# Mutations in an Antibody Fv Against Ribosomal Protein S17e

## The target and its site

The target was 30S ribosomal protein S17e, a small-subunit protein from an unclassified member of Candidatus Micrarchaeota; the sequence shown may be one domain of it. The binder was an antibody Fv, a heavy and a light variable domain. All structures and binding outcomes below were computed by models, not measured at the bench.

Target sequence: MGRQKGKHLHTAAKKLYAEFPGKFGDNFEDSKKKLNELEAVTYSKVERNKLAGAVARLVKSAKQKGE

Starting antibody sequence: VH: EVQLVESGGGLVQPGGSLRLSCAASGFSISDDDIHWVRQAPGKGLEWVAATDPDDDYTTYADSVKGRFTISADTSKNTAYLQMNSLRAEDTAVYYCARDDYTDDEYREYWGQGTLVTVSS VL: DIQMTQSPSSLSASVGDRVTITCRASQSIFYWLAWYQQKPGKAPKLLIYSFDRLASGVPSRFSGSRSGTDFTLTISSLQPEDFATYYCQQQFGRPTFGQGTKVEIK

Predicted starting complex, target first:
């Protein structure tokens, strides 16, 4: 995947994570479920899945650093 | 070759029902989301519904929610739009479309559309 | 739903002109903005996705840009085959289109 696209995706994931504190899970399936509830990125399965993974990694990283 | 063909359009009275079909070839509909987009005569584009057949995920525009149901039959490689309680404002050409992400290239495939006319 | 306000609704231009079309989103849609071209009697054709990326096979005279929630499609040198209606679509929420811009060539 392109590195420029990954930067935009990561920025979006960070803003969603901040917007919904404690609402995303630390794994792909839980974060995907939340994105589906928000009806986010409904145009593309691939983009929605990438976003879910990015948000899940942010949650996991946050838990490891300062739970 | 990737192809989408819509069918099932026609003339129907208000309150009636129609089922549109979107037959796919050259790919499996389980691979990507399927969308329905409509366009009233002389008007702009309106997104209607989407489904991800693998995840049983569906979403609808507010204008059709509760009246339209999107579904897919992977064994027939065909998506459907069941339209109930039709209204005059549902008159439009209905397109089905899919997205394709391959090797950092994004593209879309669209059918040629099927006309639905809701009139007394 | 996220509203897309597209302008102008129509314009006339000569072959070779630089043409710009704008869309404003009612809230942040990050990078998820697409531009479509539609000719009479045809399905829409994707031109730009992710606000500035050209779809496969689209000529390089088409480009897209963003400033906040304002998005711009630019045709650097209008060609006769560019006579069409153009739509933006946000793809962050449930997809919504702008109302369209009809481009007429003088």
């Amino acid at each position: 995947m392109g590195r420029q696209k990954g930067k935009h995706l990561h920025t979006a994931a960070k803003k969603l994570y901040a917007e919904f504190p404690g609402k995303f899970g630390d794994n792909f399936e839980d974060s995907k479920k939340k994105l589906n509830e928000l009806e986010a990125v409904t145009y593309s399965k691939v983009e929605r899945n990438k976003l879910a993974g990015a948000v899940a990694r942010l949650v996991k990283s946050a838990k490891q650093k300062g739970e | 070759e990737v192809q989408l063909v819509e069918s099932g359009g026609g003339l129907v009275q208000p309150g009636g029902s129609l089922r549109l079909s979107c037959a796919a070839s050259g790919f499996s509909i389980s691979d990507d989301d399927i969308h329905w987009v409509r366009q009233a005569p002389g008007k702009g584009l309106e997104w209607v519904a989407a489904t991800d057949p693998d995840d049983d995920y569906t979403t609808y525009a507010d204008s059709v929610k509760g009246r339209f149901t999107i579904s897919a039959d992977t064994s027939k490689n065909t998506a459907y739009l069941q339209m109930n309680s039709l209204r005059a404002e549902d008159t439009a050409v209905y397109y089905c479309a899919r997205d394709d992400y391959t090797d950092d290239e994004y593209r879309e495939y669209w059918g040629q559309g099927t006309l639905v006319t809701v009139s007394s | 739903d996220i509203q897309m306000t597209q302008s102008p609704s129509s314009l006339s231009a000569s072959v070779g002109d630089r043409v710009t079309i704008t869309c404003r989103a009612s809230q942040s849609i990050f990078y998820w903005l697409a531009w479509y071209q539609q000719k009479p009697g045809k399905a829409p054709k994707l031109l730009i996705y992710s606000f500035d990326r050209l779809a496969s096979g689209v000529p390089s005279r088409f480009s897209g840009s963003r400033s906040g929630t304002d998005f711009t499609l630019t045709i650097s040198s209008l060609q006769p085959e560019d006579f069409a209606t153009y739509y933006c679509q946000q793809q962050f929420g449930r997809p919504t289109f702008g109302q369209g811009t009809k481009v007429e060539i003088k």

Residues are numbered sequentially along each chain, not by an antibody scheme.

The site joined helical surfaces to a loop running from target Glu39 to Ser44. It was rich in positive charge, with Lys5, Lys15, Lys32, Lys45, Arg48 and Lys50, but Glu39 and Glu47 added negative spots, and Leu9, Leu16, Val41 and Tyr43 offered greasy or aromatic surface. In the starting model, the heavy chain set several acids against Lys32, Lys45 and Arg48, while the light chain laid aromatic rings along the helices and the loop.

## Light Tyr31 to Leu, light Gly93 to Ala

The first mutant, changed in CDR-L1 and CDR-L3, was predicted to bind more weakly than the start, which remained the running best. Light Tyr31 had packed on target His8 and Leu9 and hydrogen-bonded to Glu47; the backbone of light Gly93 had hydrogen-bonded to Thr42. The mutant's pose was too uncertain to read new contacts. Leucine has no polar group to replace tyrosine's bond to Glu47, a possible part of the loss.

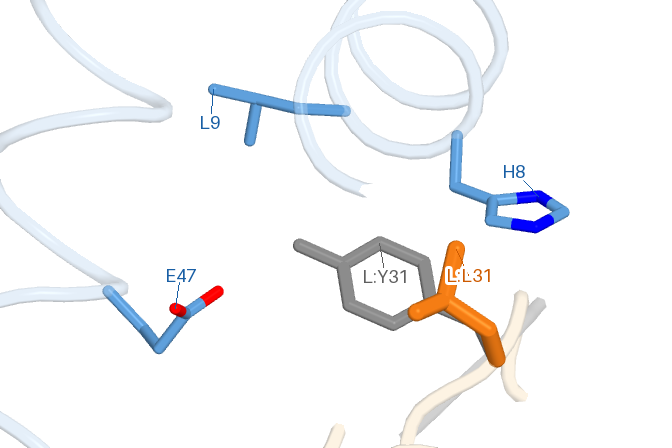
Light Tyr31 to Leu laid onto the earlier design's pose, with the old side chain in gray, the new one in orange, and target His8, Leu9 and Glu47 in blue. Only one of the repeated predictions is pictured each time, with dashes for its possible hydrogen bonds; the description keeps to bonds found in a majority of the models.

## Heavy Asp54 to Asn, light Phe30 to Leu

Predicted affinity was again lower for this pair, in CDR-H2 and CDR-L1, and the start was kept. Heavy Asp54 had formed a salt bridge with target Lys45, and light Phe30 had packed on Ala12 and Lys15. No dependable model of the mutant emerged. Asparagine is neutral, so losing the charge pairing with Lys45 probably contributed, though leucine's share cannot be separated.

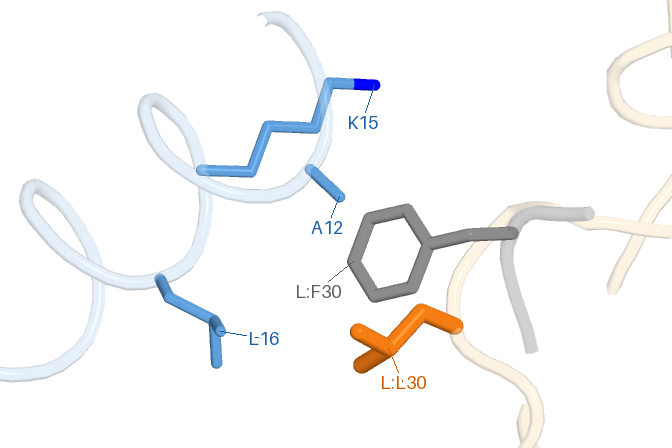
Light Phe30 to Leu, with target Ala12, Lys15 and Leu16.

## Heavy Asp33 to Pro, heavy Asp55 to Glu

These mutations, in CDR-H1 and CDR-H2, were together predicted to strengthen binding by a large margin, and the mutant became the running best. Heavy Pro33 still packed on target Lys45 but gave up Asp33's hydrogen bond to the Lys45 backbone and its salt bridge with Arg48. Heavy Glu55 kept the bridge to Lys32 and added one to Arg48 and a hydrogen bond to Asn36. Heavy Asp52, meanwhile, lost its own bridge to Arg48. Glutamate's extra length plausibly let one acid serve two basic residues, but the pair was tested only together.

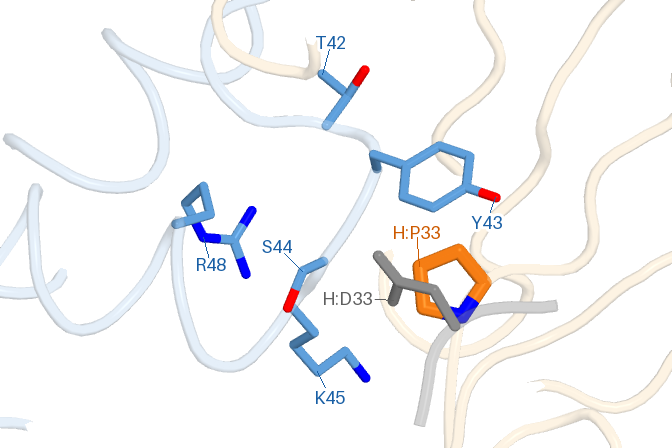
Heavy Asp33 to Pro, with target Thr42, Tyr43, Ser44, Lys45 and Arg48.

## Heavy Tyr57 to Leu, heavy Asp99 to Arg

This double mutant, in CDR-H2 and CDR-H3, had a higher predicted affinity and replaced the running best. Heavy Leu57 kept its packing on target Asn36 but lost Tyr57's packing on Thr42 and hydrogen bond to the Asn36 backbone. Heavy Asp99 had made only marginal contact with Tyr43 and Ser44, whereas Arg99 packed on Tyr43. Arginine's longer side chain offers more surface to that ring, which may have helped. Elsewhere, heavy Tyr106 gained a hydrogen bond to Glu47.

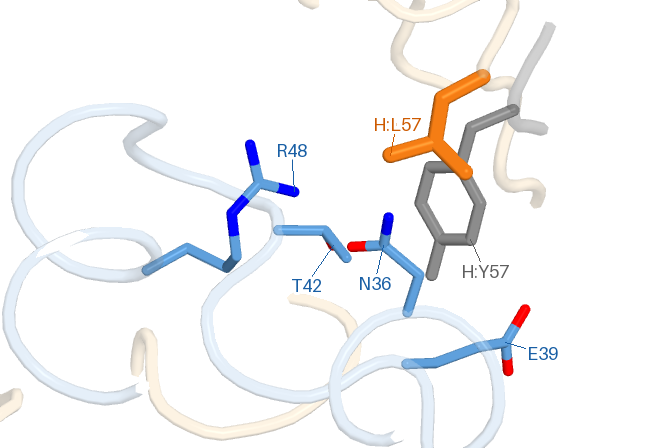
Heavy Tyr57 to Leu, with target Asn36, Glu39, Thr42 and Arg48.

## Heavy Glu55 to Asp, heavy Leu57 to Tyr, light Phe30 to Trp

The predicted effect of this triple mutant was negative, so the running best stood. Yet its contacts looked much the same: heavy Asp55 kept both salt bridges, to target Lys32 and Arg48; heavy Tyr57 regained packing on Thr42; and light Trp30 covered Ala12 and Lys15 as phenylalanine had. Light Phe92 did lose its packing on Leu16. Nothing in this picture clearly explains the drop.

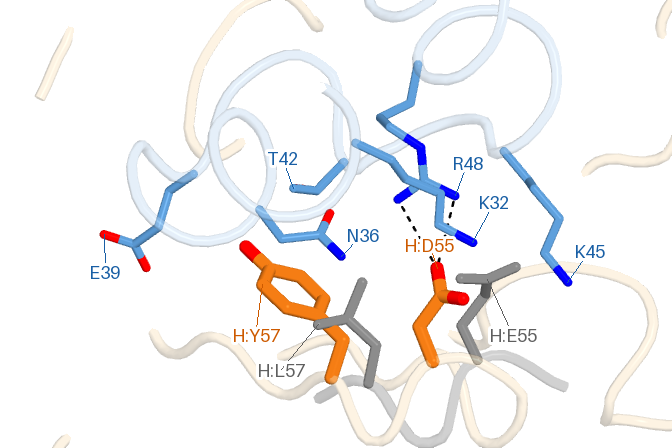
Heavy Glu55 to Asp and heavy Leu57 to Tyr, with target Lys32, Asn36, Glu39, Thr42, Lys45 and Arg48.

## Heavy Leu57 to Tyr, heavy Thr102 to Ser

With these mutations in CDR-H2 and CDR-H3, predicted affinity was essentially unchanged, and the running best was retained. Heavy Tyr57 recovered packing on target Thr42 and the hydrogen bond to the Asn36 backbone, while light Phe92 again lost Leu16. Position 102 made no steady contact with either side chain. Since restoring tyrosine changed so little, the earlier predicted gain may have owed more to heavy Arg99 than to Leu57.

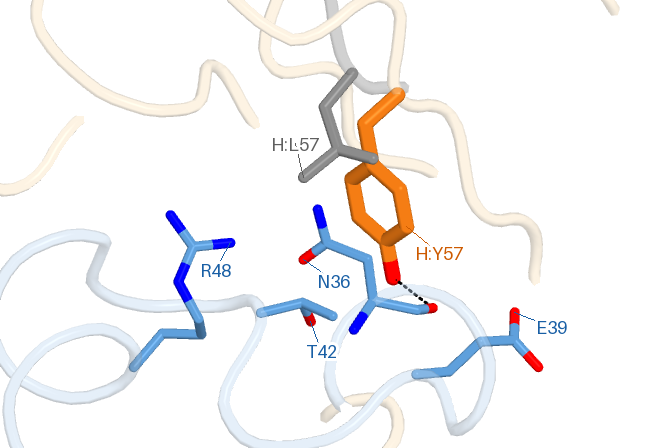
Heavy Leu57 to Tyr, with target Asn36, Glu39, Thr42 and Arg48.

## Heavy Glu55 to Asp, heavy Leu57 to Tyr, light Phe92 to Leu

Here binding was predicted to weaken greatly, and the running best did not change. The two heavy-chain mutations behaved as before, Asp55 holding target Lys32 and Arg48 and Tyr57 packing on Asn36 and Thr42. In CDR-L3, light Leu92 kept the backbone-to-backbone hydrogen bond with Val41 but lost phenylalanine's packing on Leu16 and Val41. The loss of the broad aromatic ring is a likely contributor.

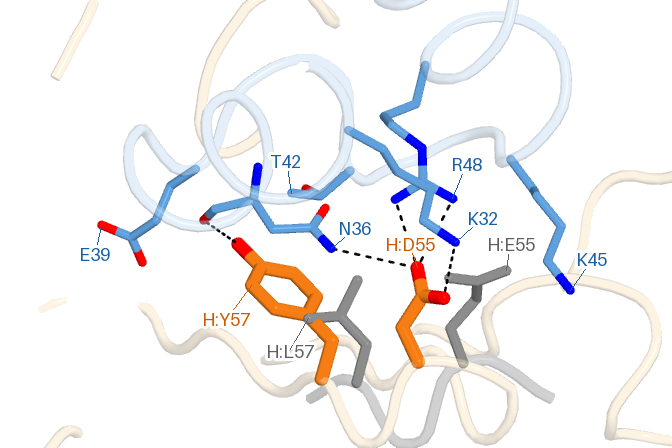
Heavy Glu55 to Asp and heavy Leu57 to Tyr, with target Lys32, Asn36, Glu39, Thr42, Lys45 and Arg48.

## Heavy Asp52 to Tyr, heavy Tyr106 to Pro

This mutant was predicted to bind about as well as the running best, which was kept. In CDR-H2, heavy Tyr52 exchanged aspartate's salt bridge with target Lys45 for packing on Thr42, Lys45 and Arg48, plus a hydrogen bond to the Thr42 backbone. In CDR-H3, Pro106 lost all of Tyr106's steady contacts with Val46 and Glu47. Gains at one position may have offset losses at the other.

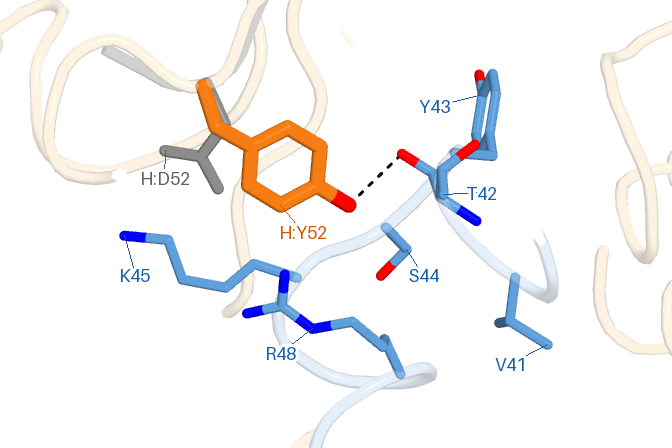
Heavy Asp52 to Tyr, with target Val41, Thr42, Tyr43, Ser44, Lys45 and Arg48.

## Heavy His35 to Ile, heavy Glu108 to Tyr

Predicted affinity was far lower for this pair, in CDR-H1 and CDR-H3, and the running best remained. Both original side chains had met target Tyr43: heavy His35 packed on it and hydrogen-bonded to its backbone, and heavy Glu108 formed a hydrogen bond with it. The mutant gave no trustworthy pose. Isoleucine's side chain cannot hydrogen-bond, so losing histidine's polar contact is one plausible cause.

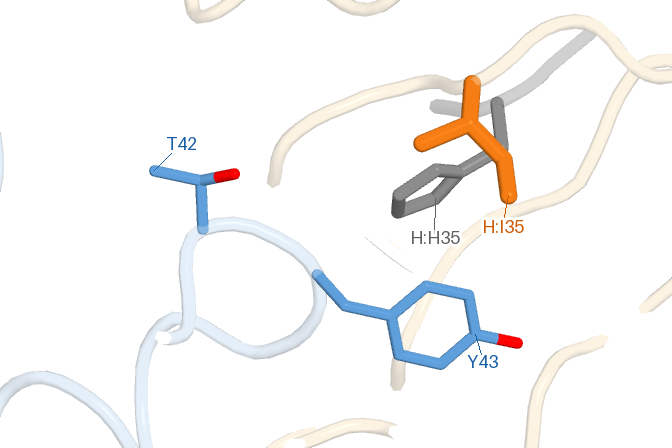
Heavy His35 to Ile laid onto the earlier design's pose, with target Thr42 and Tyr43.

## Heavy Thr59 to Asp, light Phe51 to Leu, light Arg53 to Thr

The predicted effect was strongly negative, and this mutant was not carried forward. The modelled pose shifted. In CDR-H2, heavy Asp59 sat near target Glu39, where two negative charges would be expected to repel. In CDR-L2, light Leu51 hardly reached His8, on which phenylalanine had packed, and light Thr53 lost arginine's hydrogen bond to the Met1 backbone. The three effects cannot be disentangled.

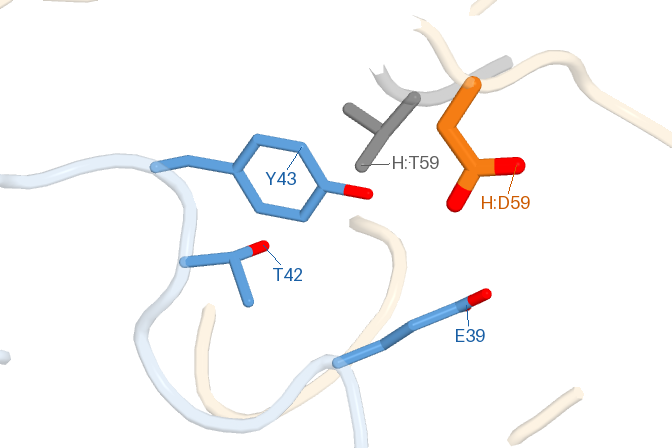
Heavy Thr59 to Asp, with target Glu39, Thr42 and Tyr43.

## Heavy Asp52 to Leu, light Ser50 to Pro

No real change in binding was predicted for this mutant, and the running best stayed in place. In CDR-H2, heavy Leu52 packed on target Lys45 instead of forming a salt bridge with it. In CDR-L2, light Ser50 had only grazed Lys5, and Pro50 made no steady contact. Packing against the carbon-rich part of lysine may have compensated for the missing charge pair.

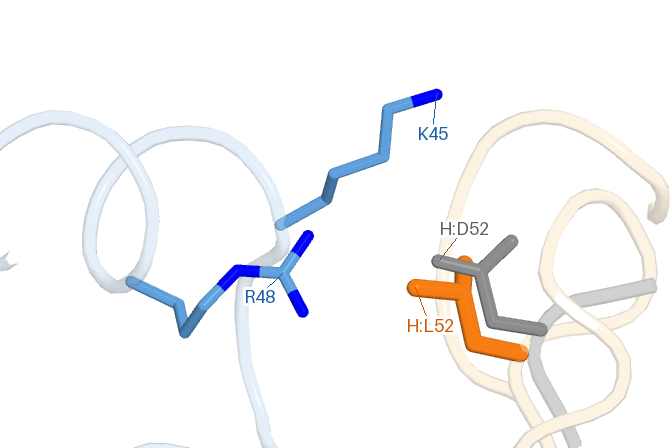
Heavy Asp52 to Leu, with target Lys45 and Arg48.

## Heavy Tyr106 to Lys, light Asp52 to Glu

This pair, in CDR-H3 and CDR-L2, also left predicted affinity about level, so the running best was unchanged. Heavy Lys106 made no steady contact, although Tyr106 had packed on target Val46 and Glu47 and hydrogen-bonded to Glu47. Light Glu52 came only marginally close to Gln4 and His8. With contacts lost and little gained in return, the modelled interface does not account for the level result.

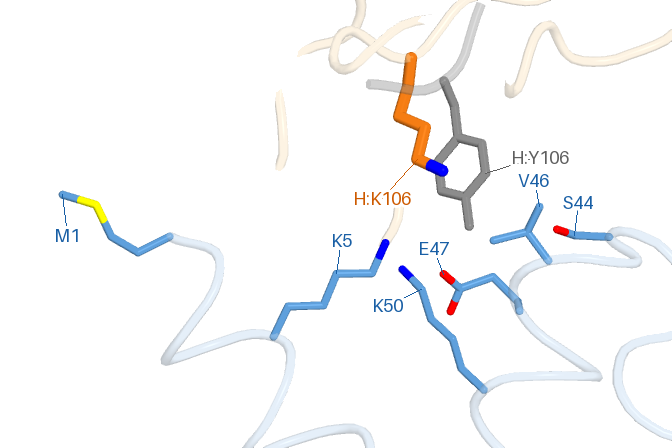
Heavy Tyr106 to Lys, with target Met1, Lys5, Ser44, Val46, Glu47 and Lys50.

## Light Tyr31 to Trp, light Arg53 to Gln

Binding was predicted to be much weaker with these mutations in CDR-L1 and CDR-L2, and the running best held its place. Light Trp31 preserved the hydrogen bond to target Glu47 and the packing on His8 and Leu9, even adding Ala12. Light Gln53, however, lost arginine's hydrogen bond to the Met1 backbone, and light Phe51 came away from His8. Glutamine is shorter than arginine, which may explain the lost bond, but tryptophan's bulk cannot be excluded as a cause.

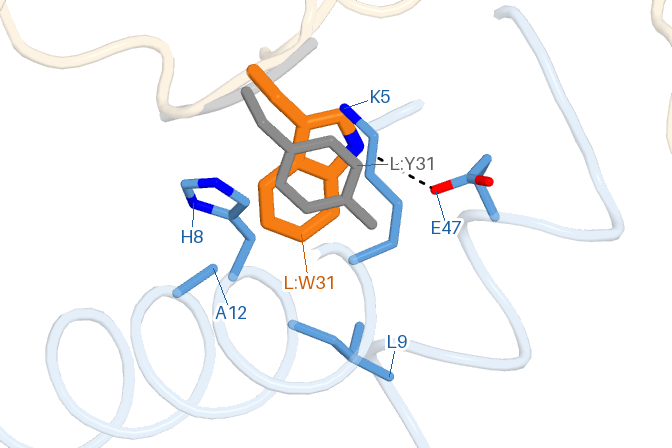
Light Tyr31 to Trp, with target Lys5, His8, Leu9, Ala12 and Glu47.

## Heavy Glu108 to Phe, light Phe51 to Asn, light Arg53 to Glu

Predicted affinity fell sharply for this triple mutant, in CDR-H3 and CDR-L2, and the running best was kept. The original side chains had supplied a hydrogen bond to target Tyr43 from heavy Glu108, packing on His8 from light Phe51, and a hydrogen bond to the Met1 backbone from light Arg53. No reliable pose showed what replaced them. Phenylalanine's side chain cannot form glutamate's hydrogen bond, one probable loss among several.

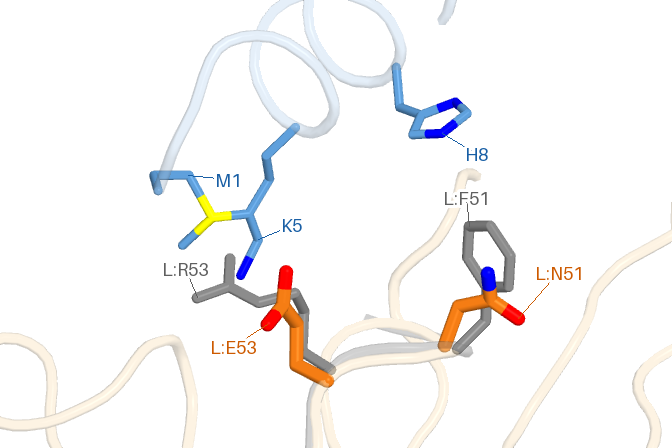
Light Arg53 to Glu and light Phe51 to Asn laid onto the earlier design's pose, with target Met1, Lys5 and His8.

## Heavy Glu55 to Asp, heavy Arg99 to Asp, light Phe92 to Tyr

This mutant, altered in CDR-H2, CDR-H3 and CDR-L3, was predicted to bind far less well, and the running best survived. Before mutation, heavy Glu55 bridged target Lys32 and Arg48, heavy Arg99 packed on Tyr43, and light Phe92 packed on Leu16 and Val41. The new contacts could not be modelled with confidence. Tyrosine adds a polar hydroxyl to a ring that had faced nonpolar side chains, a possible penalty alongside the other two changes.

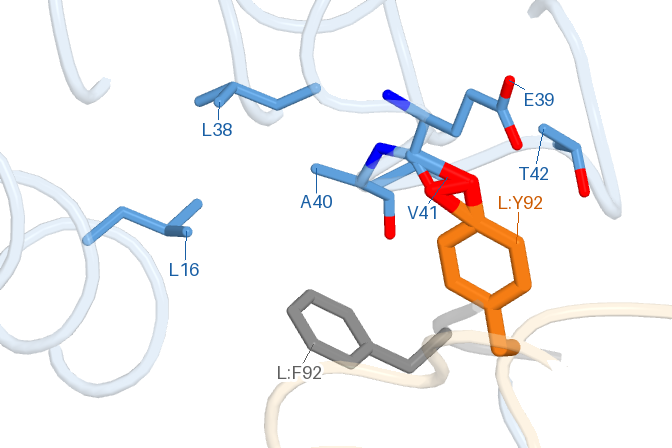
Light Phe92 to Tyr, with target Leu16, Leu38, Glu39, Ala40, Val41 and Thr42.

## Heavy Asp52 to Trp, heavy Asp54 to Glu, heavy Thr58 to Ile

Together, these three CDR-H2 mutations were predicted to strengthen binding, and the mutant became the new running best. Heavy Trp52 packed on target Lys45 and Arg48 in place of aspartate's salt bridge with Lys45, while Glu54 kept its own bridge to Lys45. Ile58, like Thr58, made no steady contact. Heavy Glu55 regained a hydrogen bond to Asn36 but lost its bridge to Lys32. Tryptophan's large ring probably covered the carbon-rich parts of the two basic side chains, though the predicted gain belongs to the set.

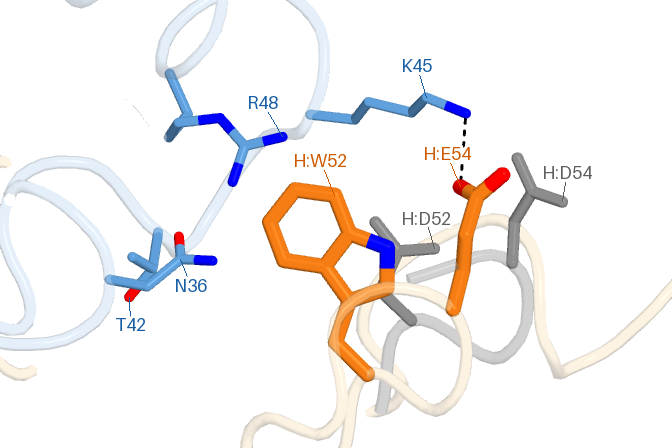
Heavy Asp52 to Trp and heavy Asp54 to Glu, with target Asn36, Thr42, Lys45 and Arg48.

## Light Phe51 to Gln, light Phe92 to Gln

The predicted effect of this pair, in CDR-L2 and CDR-L3, was severely negative, and the running best stayed. Light Gln51 lost phenylalanine's packing on target Lys5 and only skimmed His8. Light Gln92 kept the backbone hydrogen bond with Val41 but not the packing on it. Replacing two aromatic rings with smaller polar side chains likely cost contact surface.

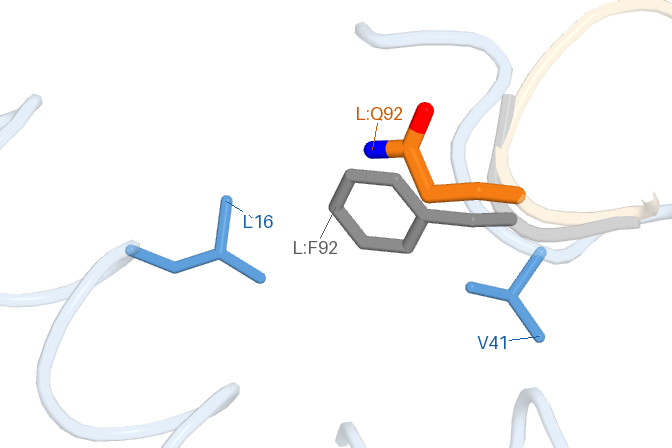
Light Phe92 to Gln, with target Leu16 and Val41.

## Heavy Glu55 to Asp, heavy Leu57 to Tyr

This CDR-H2 pair was predicted to weaken binding, leaving the running best as it was. Heavy Asp55 retained the hydrogen bond to target Asn36 and the salt bridge with Arg48, and Tyr57 still packed on Asn36 and Thr42. Heavy Asp32 lost its packing on Lys45, a small change that hardly explains the result. Because tyrosine at 57 had earlier been nearly neutral, the shorter acid at 55 is the likelier source.

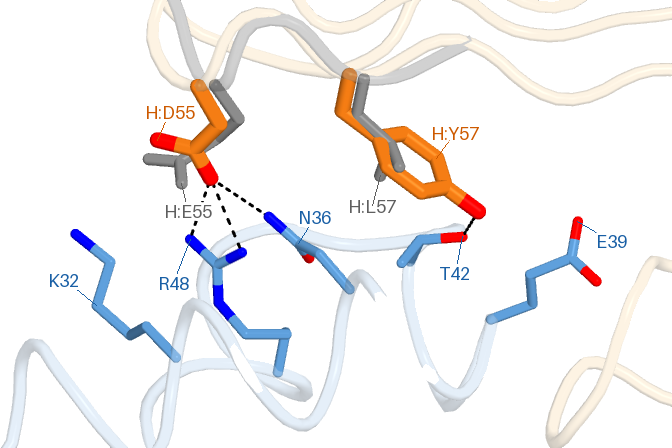
Heavy Glu55 to Asp and heavy Leu57 to Tyr, with target Lys32, Asn36, Glu39, Thr42 and Arg48.

## The overall best design

The best design was the mutant that brought in heavy Trp52, Glu54 and Ile58, on top of the earlier Pro33, Glu55, Leu57 and Arg99. Its predicted affinity was far higher than that of the start, and its interface was modelled with confidence. The light chain was never altered in a design that was carried forward.

Final antibody sequence: VH: EVQLVESGGGLVQPGGSLRLSCAASGFSISDDPIHWVRQAPGKGLEWVAATWPEEDLITYADSVKGRFTISADTSKNTAYLQMNSLRAEDTAVYYCARRDYTDDEYREYWGQGTLVTVSS VL: DIQMTQSPSSLSASVGDRVTITCRASQSIFYWLAWYQQKPGKAPKLLIYSFDRLASGVPSRFSGSRSGTDFTLTISSLQPEDFATYYCQQQFGRPTFGQGTKVEIK

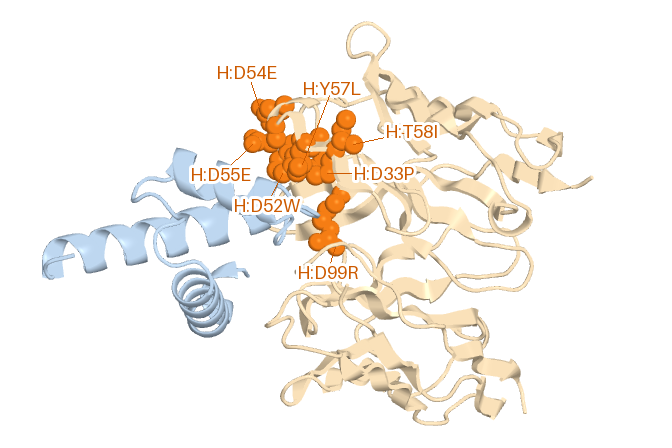
The whole final complex, with the target in pale blue, the binder in pale orange, and the side chains that differ from the start as orange spheres.

## What this target wants from a binder

The predictions favored a heavy chain that met target Lys45 and Arg48 with both charge and surface. Acids suited heavy positions 54 and 55: neutral asparagine at 54 appeared in a mutant with lower predicted affinity, and every mutant with aspartate in place of glutamate at 55 was also predicted to do worse, though always in company. Position 52 was more flexible. Leucine and tyrosine there came out level, and tryptophan belonged to a set with a predicted improvement.

Around target Tyr43, the predictions favored keeping heavy His35 and Glu108 for their hydrogen bonds, and a long arginine at 99. Heavy 57 accepted leucine or tyrosine, and heavy 106 tolerated loss of its contacts in two mixed mutants. An acid at heavy 59 is best avoided, because target Glu39 lies close by.

From the light chain, the target appeared to want aromatic side chains. Phe92 was the clearest case: leucine, tyrosine and glutamine all accompanied large predicted losses. Phe51 followed the same pattern with leucine, asparagine and glutamine, and Phe30 and Tyr31 also fared poorly in the predictions when changed. Arg53, which reached the Met1 backbone, had no successful substitute among threonine, glutamine and glutamate. None of these light-chain mutations was tested alone, so they mark positions to preserve rather than proven individual effects. Retained contacts were no guarantee either, since some mutants kept nearly all of them and were still predicted to bind less well.